Designing a minibinder against a DUF5655 domain-containing protein

The target is a DUF5655 domain-containing protein from Planctomycetota.

Target sequence: MDFKQRLQRATERGHQARDAEAAARAAQAMSEEEWRRLHSGYRLELTEYIEKCLLQLSENFPGFEHETVVDDKGWGSALRRDDLSLKHGKRDNLFSRLRMTISPHNEYHVLDLKAKGAIRNKENFSRNHYQLLKEADLDSFKQLIEQWTLDYAEQYAASGR

Starting binder sequence: RRRRRRRRLSTSTLEELAQDFADYAGGDGGDSDLFQRLKNFFDRVARRMTEEDKELFQIFLRLFLQ

The predicted pose of the binder on its target:
């Protein structure tokens, strides 16, 4: 076998290695796309549930205003209420809020639910829960959304005496 | 005239939203229920979108659907 034939075979081996690596990268990229789609589907279902629960809370406590949350910290819903107090001849503005969101998808492939809030400028409300996307149990997340909404409502009612 | 009640959405938010639409619209897997639910969510978000947000969203959507 002359040098020209040996050079052709070396070139072909190089092309085959390049093609194998490109196929491996393509397969990895498809897996990452599948993770993103799985997160997106769970996020959509849970944000619907968050909205349902927070709207029901606002019906139970007139004065809360609902807003859809869509920003780089997460997607979900928020409630907000301002109260005026005239007890000492001054205007006191008492802020109450509840924000409940699913965090953006990240490299750790988790489904991350967060709640943050305040009650009449004083009491803080904070909850956090996550599960691995592959092992996520949507019913458990829905139960948490319900429980945290009820927790907030109880705390809000107790502080408003 | 009318008071502006909305803030601009971030570029990353618009990109994510467009990616979700492309995923569900480009798939023929019979996920029409998920697509309809996404459209319902988008209708709420669209009330918050400025004209510039809508333009940028459509740019991302075209890129993802090609």
């Amino acid at each position: 076998m002359d040098f020209k034939q040996r050079l052709q075979r070396a070139t072909e081996r190089g092309h085959q290695a390049r093609d194998a690596e490109a196929a491996a990268r393509a397969a990895q990229a498809m897996s990452e796309e599948e993770w993103r789609r799985l997160h997106s589907g769970y996020r959509l279902e849970l944000t619907e549930y968050i909205e349902k629960c927070l709207l029901q809370l606002s019906e139970n406590f007139p004065g809360f205003e609902h807003e859809t949350v869509v920003d780089d910290k997460g997607w979900g819903s928020a409630l907000r209420r301002d109260d005026l107090s005239l007890k000492h001849g001054k205007r006191d503005n008492l802020f109450s809020r509840l924000r409940m969101t699913i965090s953006p998808h990240n490299e750790y492939h988790v489904l991350d639910l967060k709640a943050k809030g305040a009650i009449r400028n004083k009491e803080n409300f904070s909850r956090n829960h996550y599960q691995l996307l592959k092992e996520a149990d949507l019913d458990s997340f829905k139960q948490l959304i319900e429980q945290w909404t009820l927790d907030y409502a109880e705390q809000y009612a107790a502080s408003g005496r | 005239r009318r008071r502006r009640r909305r803030r601009r959405l971030s570029t990353s938010t618009l990109e994510e939203l467009a990616q979700d639409f492309a995923d569900y619209a480009g798939g023929d897997g019979g996920d029409s229920d998920l697509f309809q639910r996404l459209k319902n969510f988008f209708d709420r978000v669209a009330r918050r979108m400025t004209e510039e947000d809508k333009e940028l969203f459509q740019i991302f959507l075209r890129l993802f659907l090609q």

All structures and effects described here come from computation rather than from experiment.

1. Q: What does changing the binder's arginine 48 to histidine, in its second helix, do? A: The modelled interaction stays about the same, so the starting design remains the running best. Arg48 hydrogen bonds to the backbone of target Thr68, while His48 finds no lasting partner. That bond appears to be dispensable.

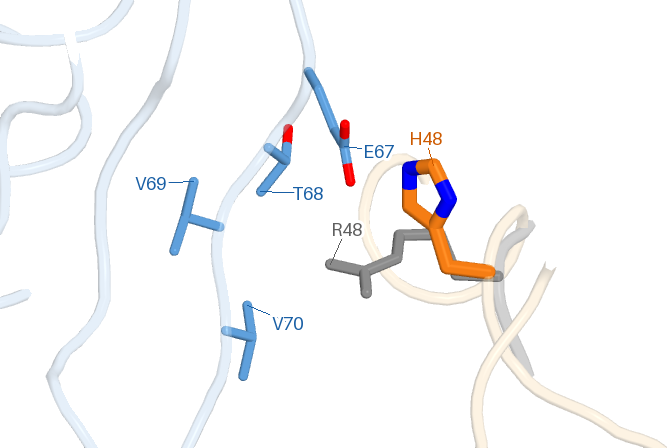
Arginine 48 to histidine, with the old side chain in gray, the new one in orange and target Glu67, Thr68, Val69 and Val70 in blue. Each close-up shows one of several predicted models, with close polar atoms joined by dashes; the text counts only contacts that most of the models share.

2. Q: How about threonine 13 to histidine, in the binder's first helix? A: The modelled interaction gets weaker, and the mutant is dropped. Thr13 rests against target Val70, whereas His13 cannot be placed reliably. An imidazole ring may be too bulky for a spot that suits a small, branched side chain.

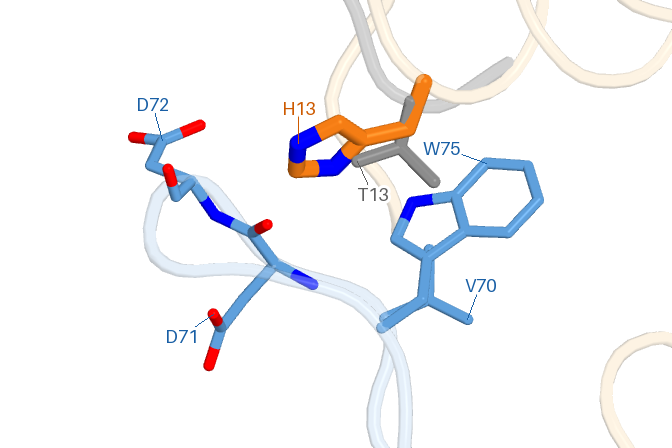
Threonine 13 to histidine, near target Val70, Asp71, Asp72 and Trp75.

3. Q: What happens with one replacement in each binder helix, aspartate 23 to threonine and arginine 44 to glutamate? A: Predicted binding is far weaker, and neither is kept. Asp23 forms salt bridges with target Arg36 and Arg37, and binder Arg44 forms one with target Glu51. The mutant's pose is uncertain, but threonine lacks the charge for the first pairing and glutamate would repel Glu51. Either could be responsible.

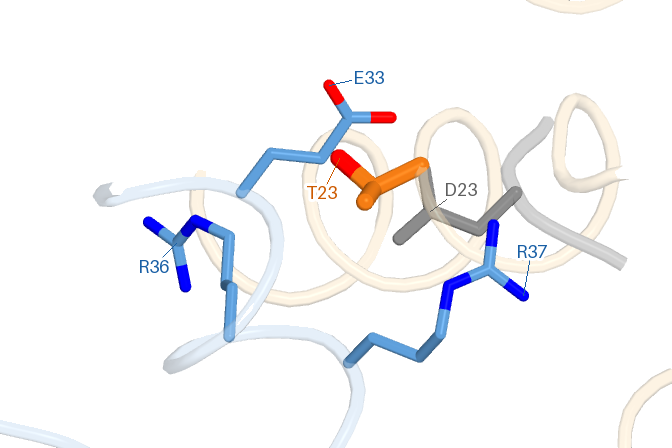
Aspartate 23 to threonine, with target Glu33, Arg36 and Arg37.

4. Q: What follows from changing leucine 9 to glycine in a binder loop? A: The modelled interaction weakens sharply, so leucine stays. Leu9 only grazes target Val70, and the mutant has no dependable pose, so the contacts do not explain the loss. Glycine may make the stretch before the first helix too flexible.

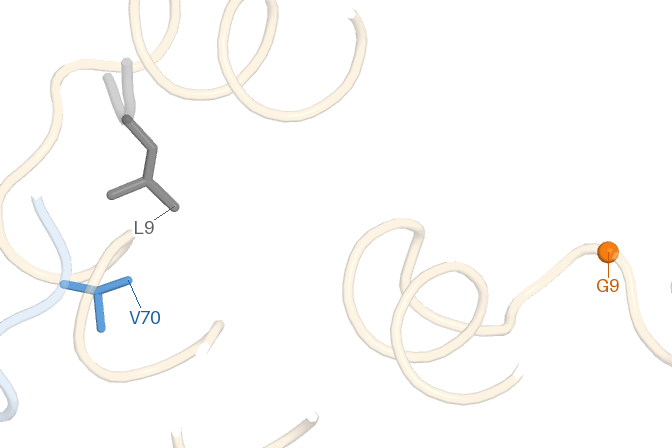
Leucine 9 to glycine near target Val70, with the mutant laid onto the earlier design's pose.

5. Q: How does the binder fare with aspartate 23 to proline plus phenylalanine 41 to aspartate? A: Its computed interaction is much weaker, and the pair is discarded. Phe41, in the second helix, lies against target Thr68, Val70 and Trp75, a largely nonpolar patch where burying a charge should be costly. Proline gives up the salt bridges of Asp23 and may distort the first helix. With no reliable pose and two replacements at once, the blame cannot be divided.

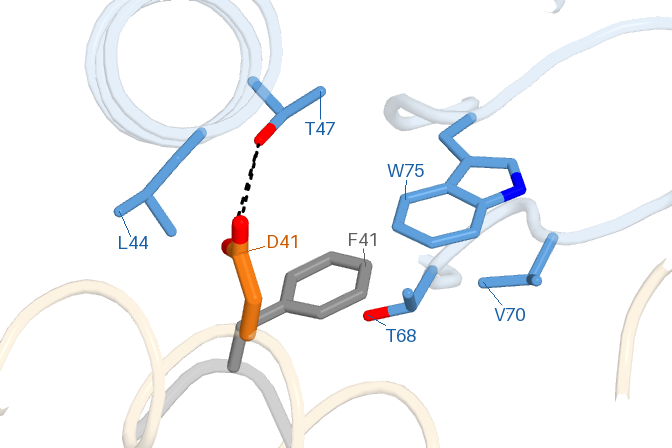
Phenylalanine 41 to aspartate, among target Leu44, Thr47, Thr68, Val70 and Trp75.

6. Q: And glutamine 19 to aspartate, in the binder's first helix, with arginine 44 to methionine? A: This gives a far weaker modelled interaction and is set aside. Gln19 leans on target Arg36, while binder Arg44 both touches and pairs with target Glu51. Neither new residue is placed with confidence. Methionine cannot form the salt bridge, and aspartate, though opposite in charge to Arg36, is shorter than glutamine and less suited to a helix, so both may contribute.

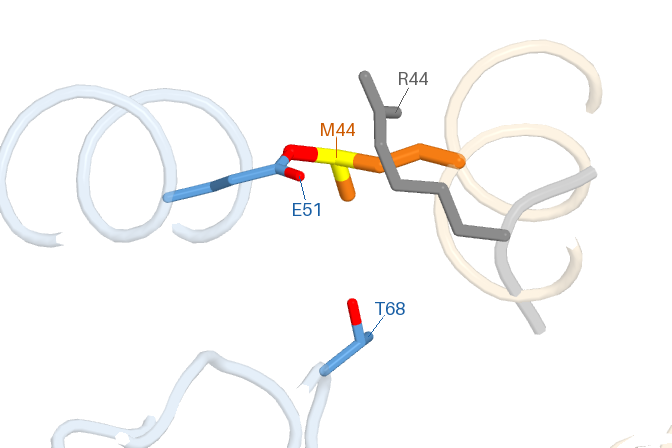
Arginine 44 to methionine, beside target Glu51 and Thr68.

7. Q: What is the effect of changing binder threonine 13 to arginine? A: The predicted interaction becomes much weaker, and threonine is retained. The contact between Thr13 and target Val70 gives way to an unresolved pose. Target Asp71 and Asp72 are nearby and might be expected to welcome a positive charge, but this result and the histidine one suggest that size matters more here.

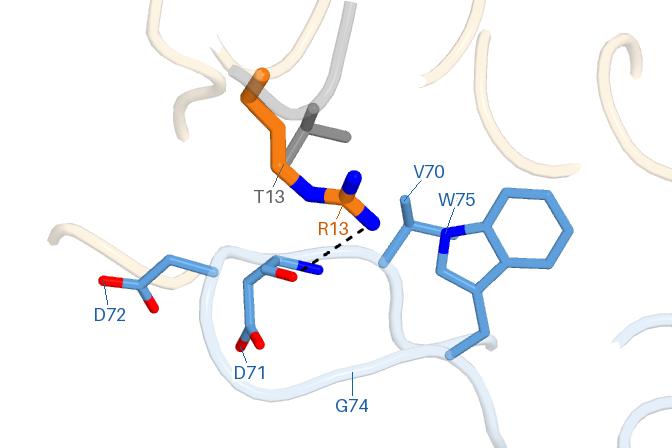
Threonine 13 to arginine, with target Val70, Asp71, Asp72 and Trp75.

8. Q: What comes of leucine 17 to proline together with arginine 37 to glutamate in the binder? A: Modelled binding weakens greatly, so neither goes forward. Leu17 in the first helix meets target Trp75, and binder Arg37 in the second forms a salt bridge with target Glu48. How the mutant sits is unclear. Proline could break the helix and glutamate could repel Glu48, but the two effects are not separated.

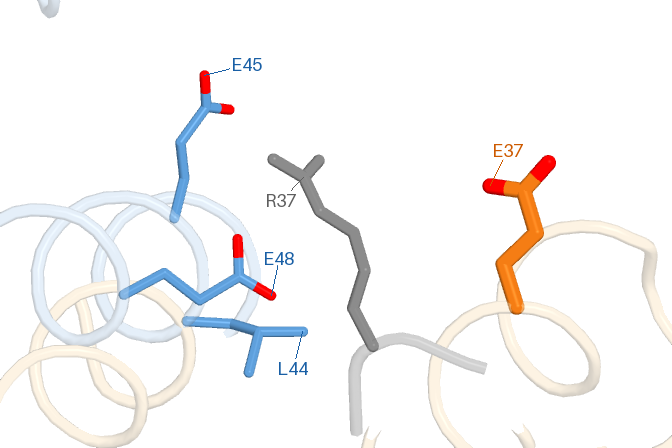
Arginine 37 to glutamate, laid onto the earlier design's pose beside target Leu44, Glu45 and Glu48.

9. Q: What if the binder combines glutamine 19 to aspartate with arginine 48 to proline? A: The result is a far weaker modelled interaction, and the running best is unchanged. The original residues contact target Arg36 and the Thr68 backbone, respectively, and their replacements have no trustworthy placement. Since histidine loses the backbone bond harmlessly, likelier causes are proline straining the helix, Asp19, or both.

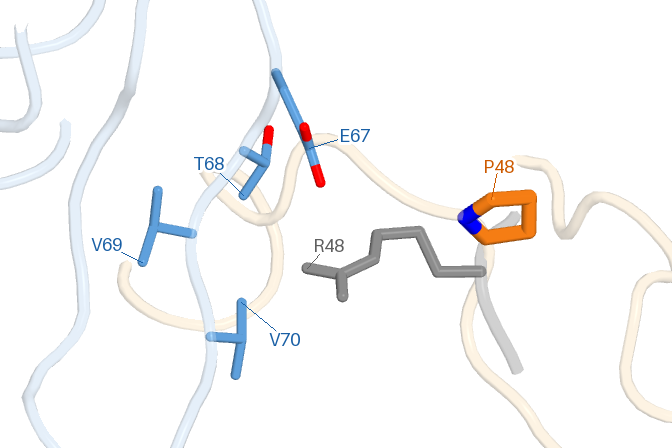
Arginine 48 to proline, laid onto the earlier design's pose near target Glu67 through Val70.

10. Q: What does binder arginine 37 to glycine do by itself? A: It makes the computed interaction much weaker and is not kept. Glycine has no side chain to lie against target Glu48 or pair with its charge, and the pose becomes uncertain. This points to binder Arg37 as important, although glycine may also loosen the helix.

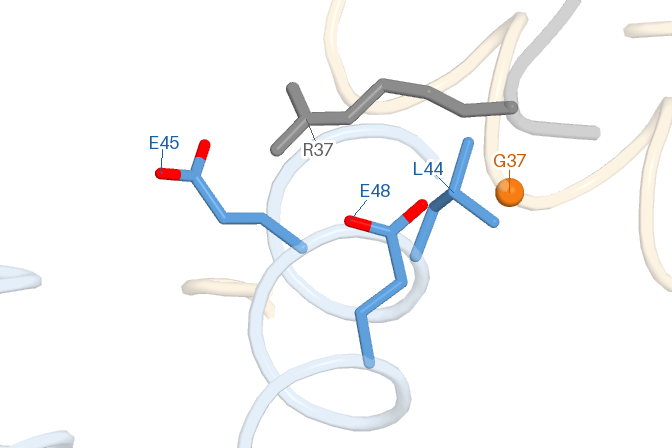
Arginine 37 to glycine, laid onto the earlier design's pose with target Leu44, Glu45 and Glu48.

11. Q: How does the binder respond to phenylalanine 41 to leucine? A: The modelled interaction gets far stronger, and this mutant becomes the running best. Leu41 keeps target Val70 and Trp75 as neighbours and trades Thr68 for Thr47. Elsewhere, binder Arg7 and Arg37 gain salt bridges to target Glu67 and Glu45, respectively, and binder Ser10 meets target Asp72, while binder Arg44 stops pressing against target Glu51. A smaller side chain that is still hydrophobic may let the whole binder settle more closely.

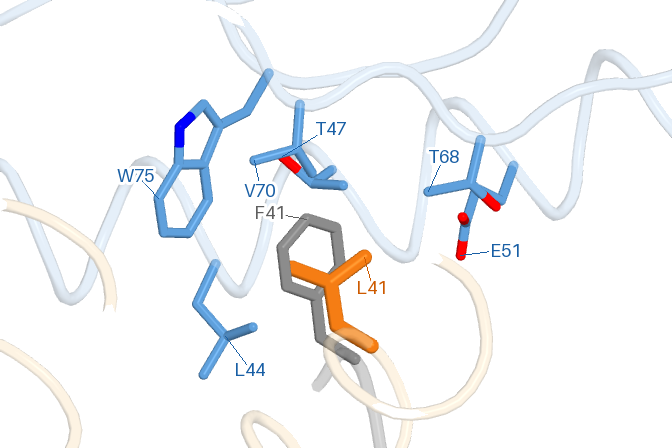
Phenylalanine 41 to leucine, among target Leu44, Thr47, Thr68, Val70 and Trp75.

12. Q: On this new background, what about binder arginine 48 to alanine? A: Predicted binding holds roughly level, and arginine stays. In the running best, Arg48 lies against target Glu67, forms a salt bridge with it and bonds to the Thr68 backbone. Ala48 does none of this, though binder Leu38 gains contact with target Leu44. A well-connected residue can apparently add little overall.

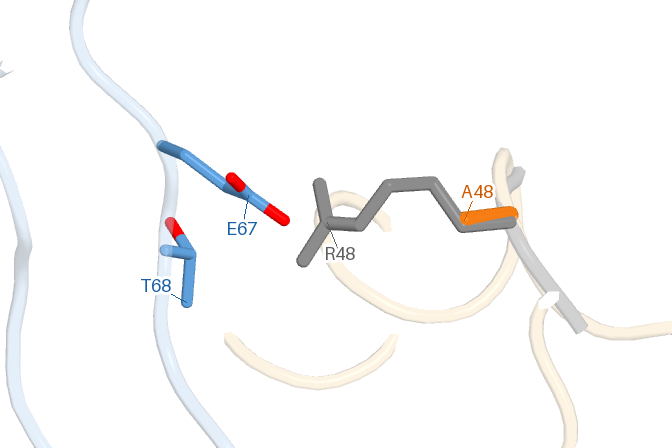
Arginine 48 to alanine, beside target Glu67 and Thr68.

13. Q: Where does changing binder threonine 13 to valine lead? A: The modelled interaction is essentially unchanged, and the replacement is not adopted. Thr13 touches target Val70 and Asp71 and hydrogen bonds to the Asp72 backbone, while Val13 simply rests on Asp71 and Asp72. Binder Leu38 picks up target Leu44, but binder Arg7, Ser10 and Leu17 lose contacts. Valine is close to threonine in size, which may be why it is tolerated where histidine and arginine are not.

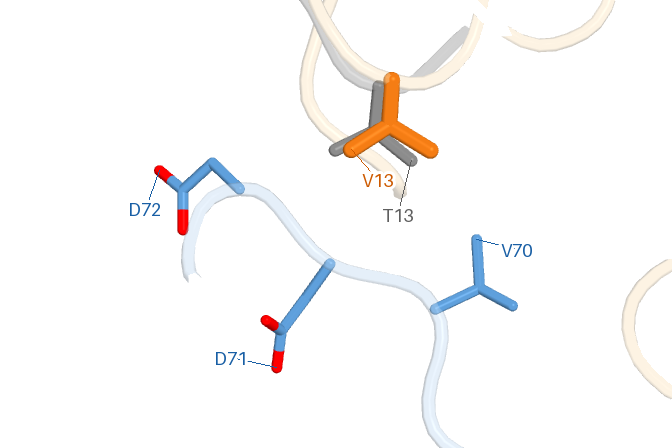
Threonine 13 to valine, with target Val70, Asp71 and Asp72.

14. Q: What do glutamate 16 to phenylalanine and aspartate 23 to asparagine do in the binder's first helix? A: Together they leave the modelled interaction far weaker, and both are dropped. Glu16 pairs with target Arg43, whereas Phe16 has no stable contact. Asn23 merely brushes target Glu33 and Arg37, without the salt bridges to Arg36 and Arg37. Binder Tyr24 gains a hydrogen bond to target Ser40, but the loss of the two negative charges probably outweighs it.

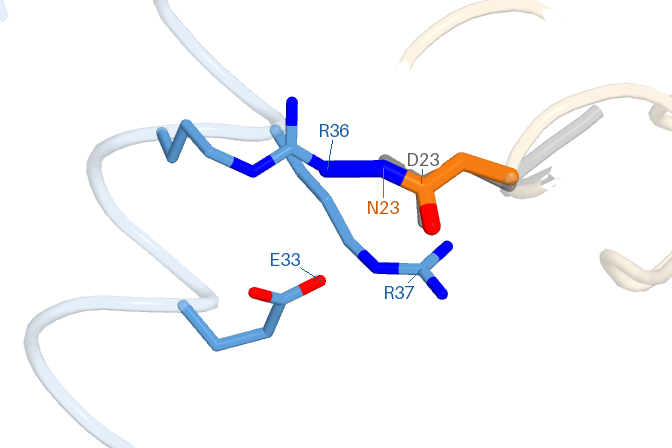
Aspartate 23 to asparagine, near target Glu33, Arg36 and Arg37.

15. Q: How does a binder with leucine 17 to tyrosine and arginine 48 to threonine compare? A: Its predicted interaction is weaker, so the running best stands. Tyr17 touches target Val70 and Trp75 just as Leu17 does. Thr48 lets go of target Glu67 and Thr68, binder Arg7 loses its salt bridge, and binder Leu38 gains target Leu44. Because position 48 accepts histidine and alanine, the bulkier Tyr17 is the likelier cause, though it is not tested alone.

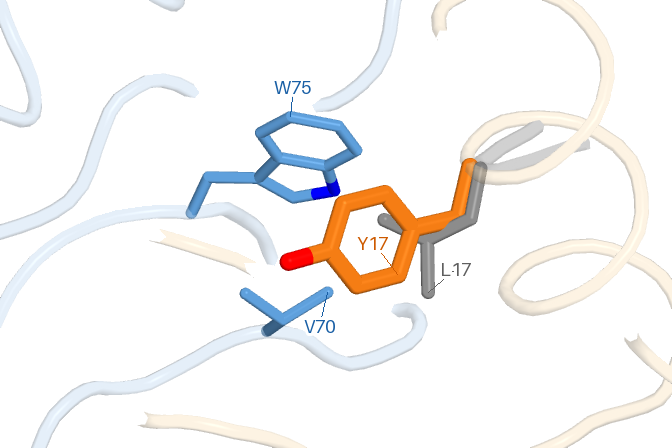
Leucine 17 to tyrosine, beside target Val70 and Trp75.

16. Q: What happens when the binder takes leucine 9 to phenylalanine and tyrosine 24 to phenylalanine? A: The modelled interaction gets stronger, making this the running best. Phe9, like leucine, only skims target Val70. In the first helix, Tyr24 hardly reaches target Ser40, Gly41 and Leu44, whereas Phe24 sits against Ser40 and Leu44. Binder Val45 gains target Thr68, while binder Arg7 and Leu17 lose target Glu67 and Val70, respectively. Removing the hydroxyl may help the ring settle on nonpolar surface, but neither replacement can be credited alone.

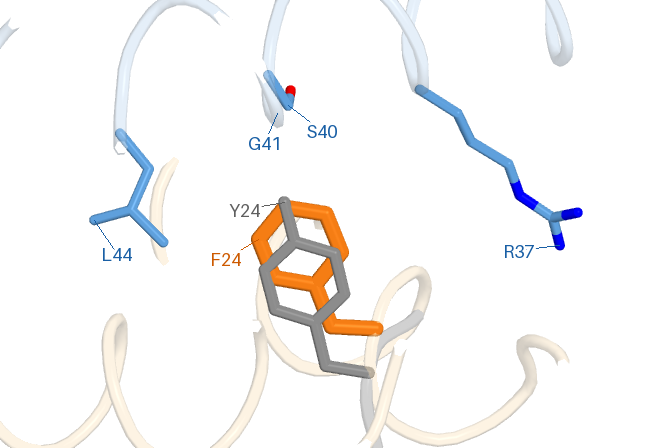
Tyrosine 24 to phenylalanine, with target Arg37, Ser40, Gly41 and Leu44.

17. Q: What about asparagine 40 to arginine in the binder's second helix? A: Computed binding barely moves, and asparagine is retained. Neither side chain makes a persistent contact with the target, so the added charge seems to have no partner.

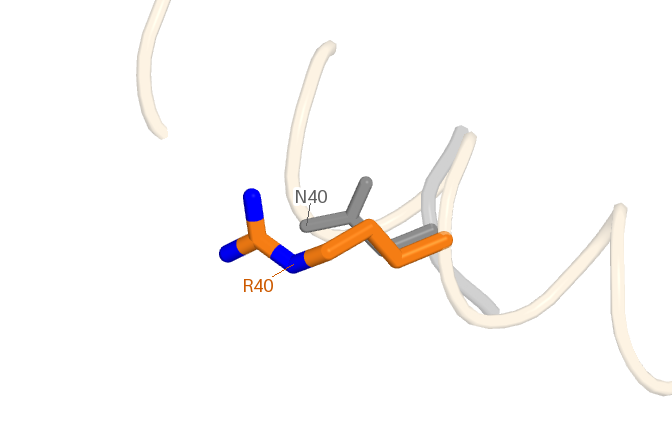
Asparagine 40 to arginine, with no target residue close enough to be drawn.

18. Q: What does glycine 30 to alanine do in that same helix? A: The modelled interaction remains about as strong, and the replacement is not carried forward. Neither residue engages the target steadily, although binder Leu17 regains target Val70. Alanine generally suits helices better than glycine, but no clear benefit appears here.

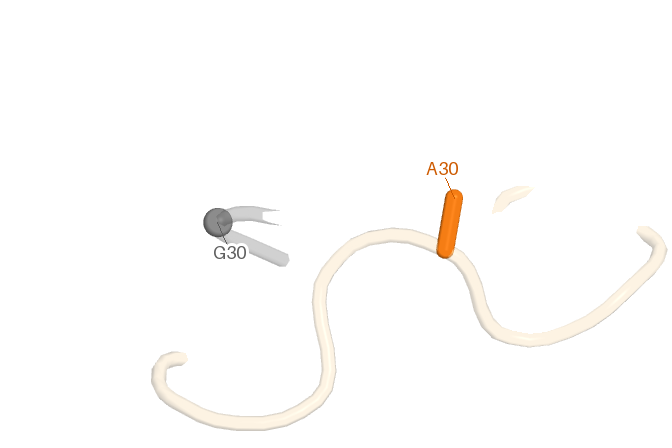
Glycine 30 to alanine, with the old binder laid onto the new pose and no target residue near enough to be drawn.

The best design overall is mutant 16, which carries phenylalanine 41 to leucine, leucine 9 to phenylalanine and tyrosine 24 to phenylalanine. Its modelled interaction is far stronger than that of the starting design, and its interface is predicted with confidence.

Final binder sequence: RRRRRRRRFSTSTLEELAQDFADFAGGDGGDSDLFQRLKNLFDRVARRMTEEDKELFQIFLRLFLQ

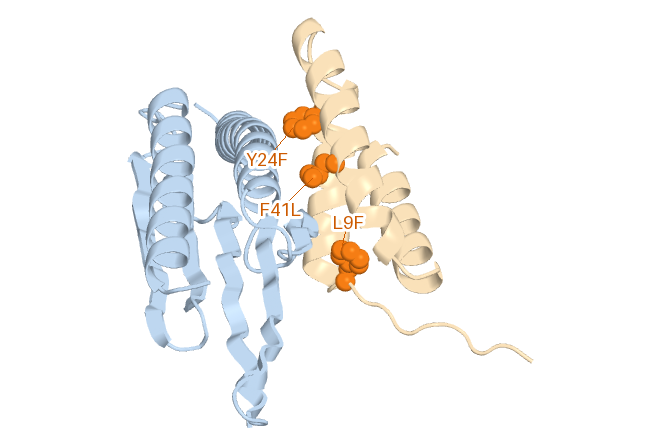
The whole final complex, with the target in pale blue, the binder in pale orange and the side chains that differ from the start as orange spheres.

The predictions favor a hydrophobic centre of moderately sized side chains. Binder Leu17, Leu38, Leu41 and Val45 together cover target Leu44, Thr47, Thr68, Val70 and Trp75, with Phe24 against target Ser40 and Leu44. Leucine in place of phenylalanine at position 41 is the clearest single gain.

Around that centre, they favor matching charges. Acidic side chains at binder positions 16, 20 and 23 face target Arg43, Arg36 and Arg37, while arginines at binder positions 37 and 44 face target Glu45, Glu48 and Glu51. Of these, only position 37 is tested alone, and the case for position 20 rests on contacts only. Binder position 13 suits a small, branched residue such as threonine or valine, whereas positions 30, 40 and 48 allow some variation.

The changes to avoid in the binder, according to the predictions, are bulky residues at position 13 and glycine at 9 or 37. The paired replacements also argue, less directly, against removing or reversing the matched charges, placing proline in either helix, and putting tyrosine at 17 or aspartate at 19 or 41.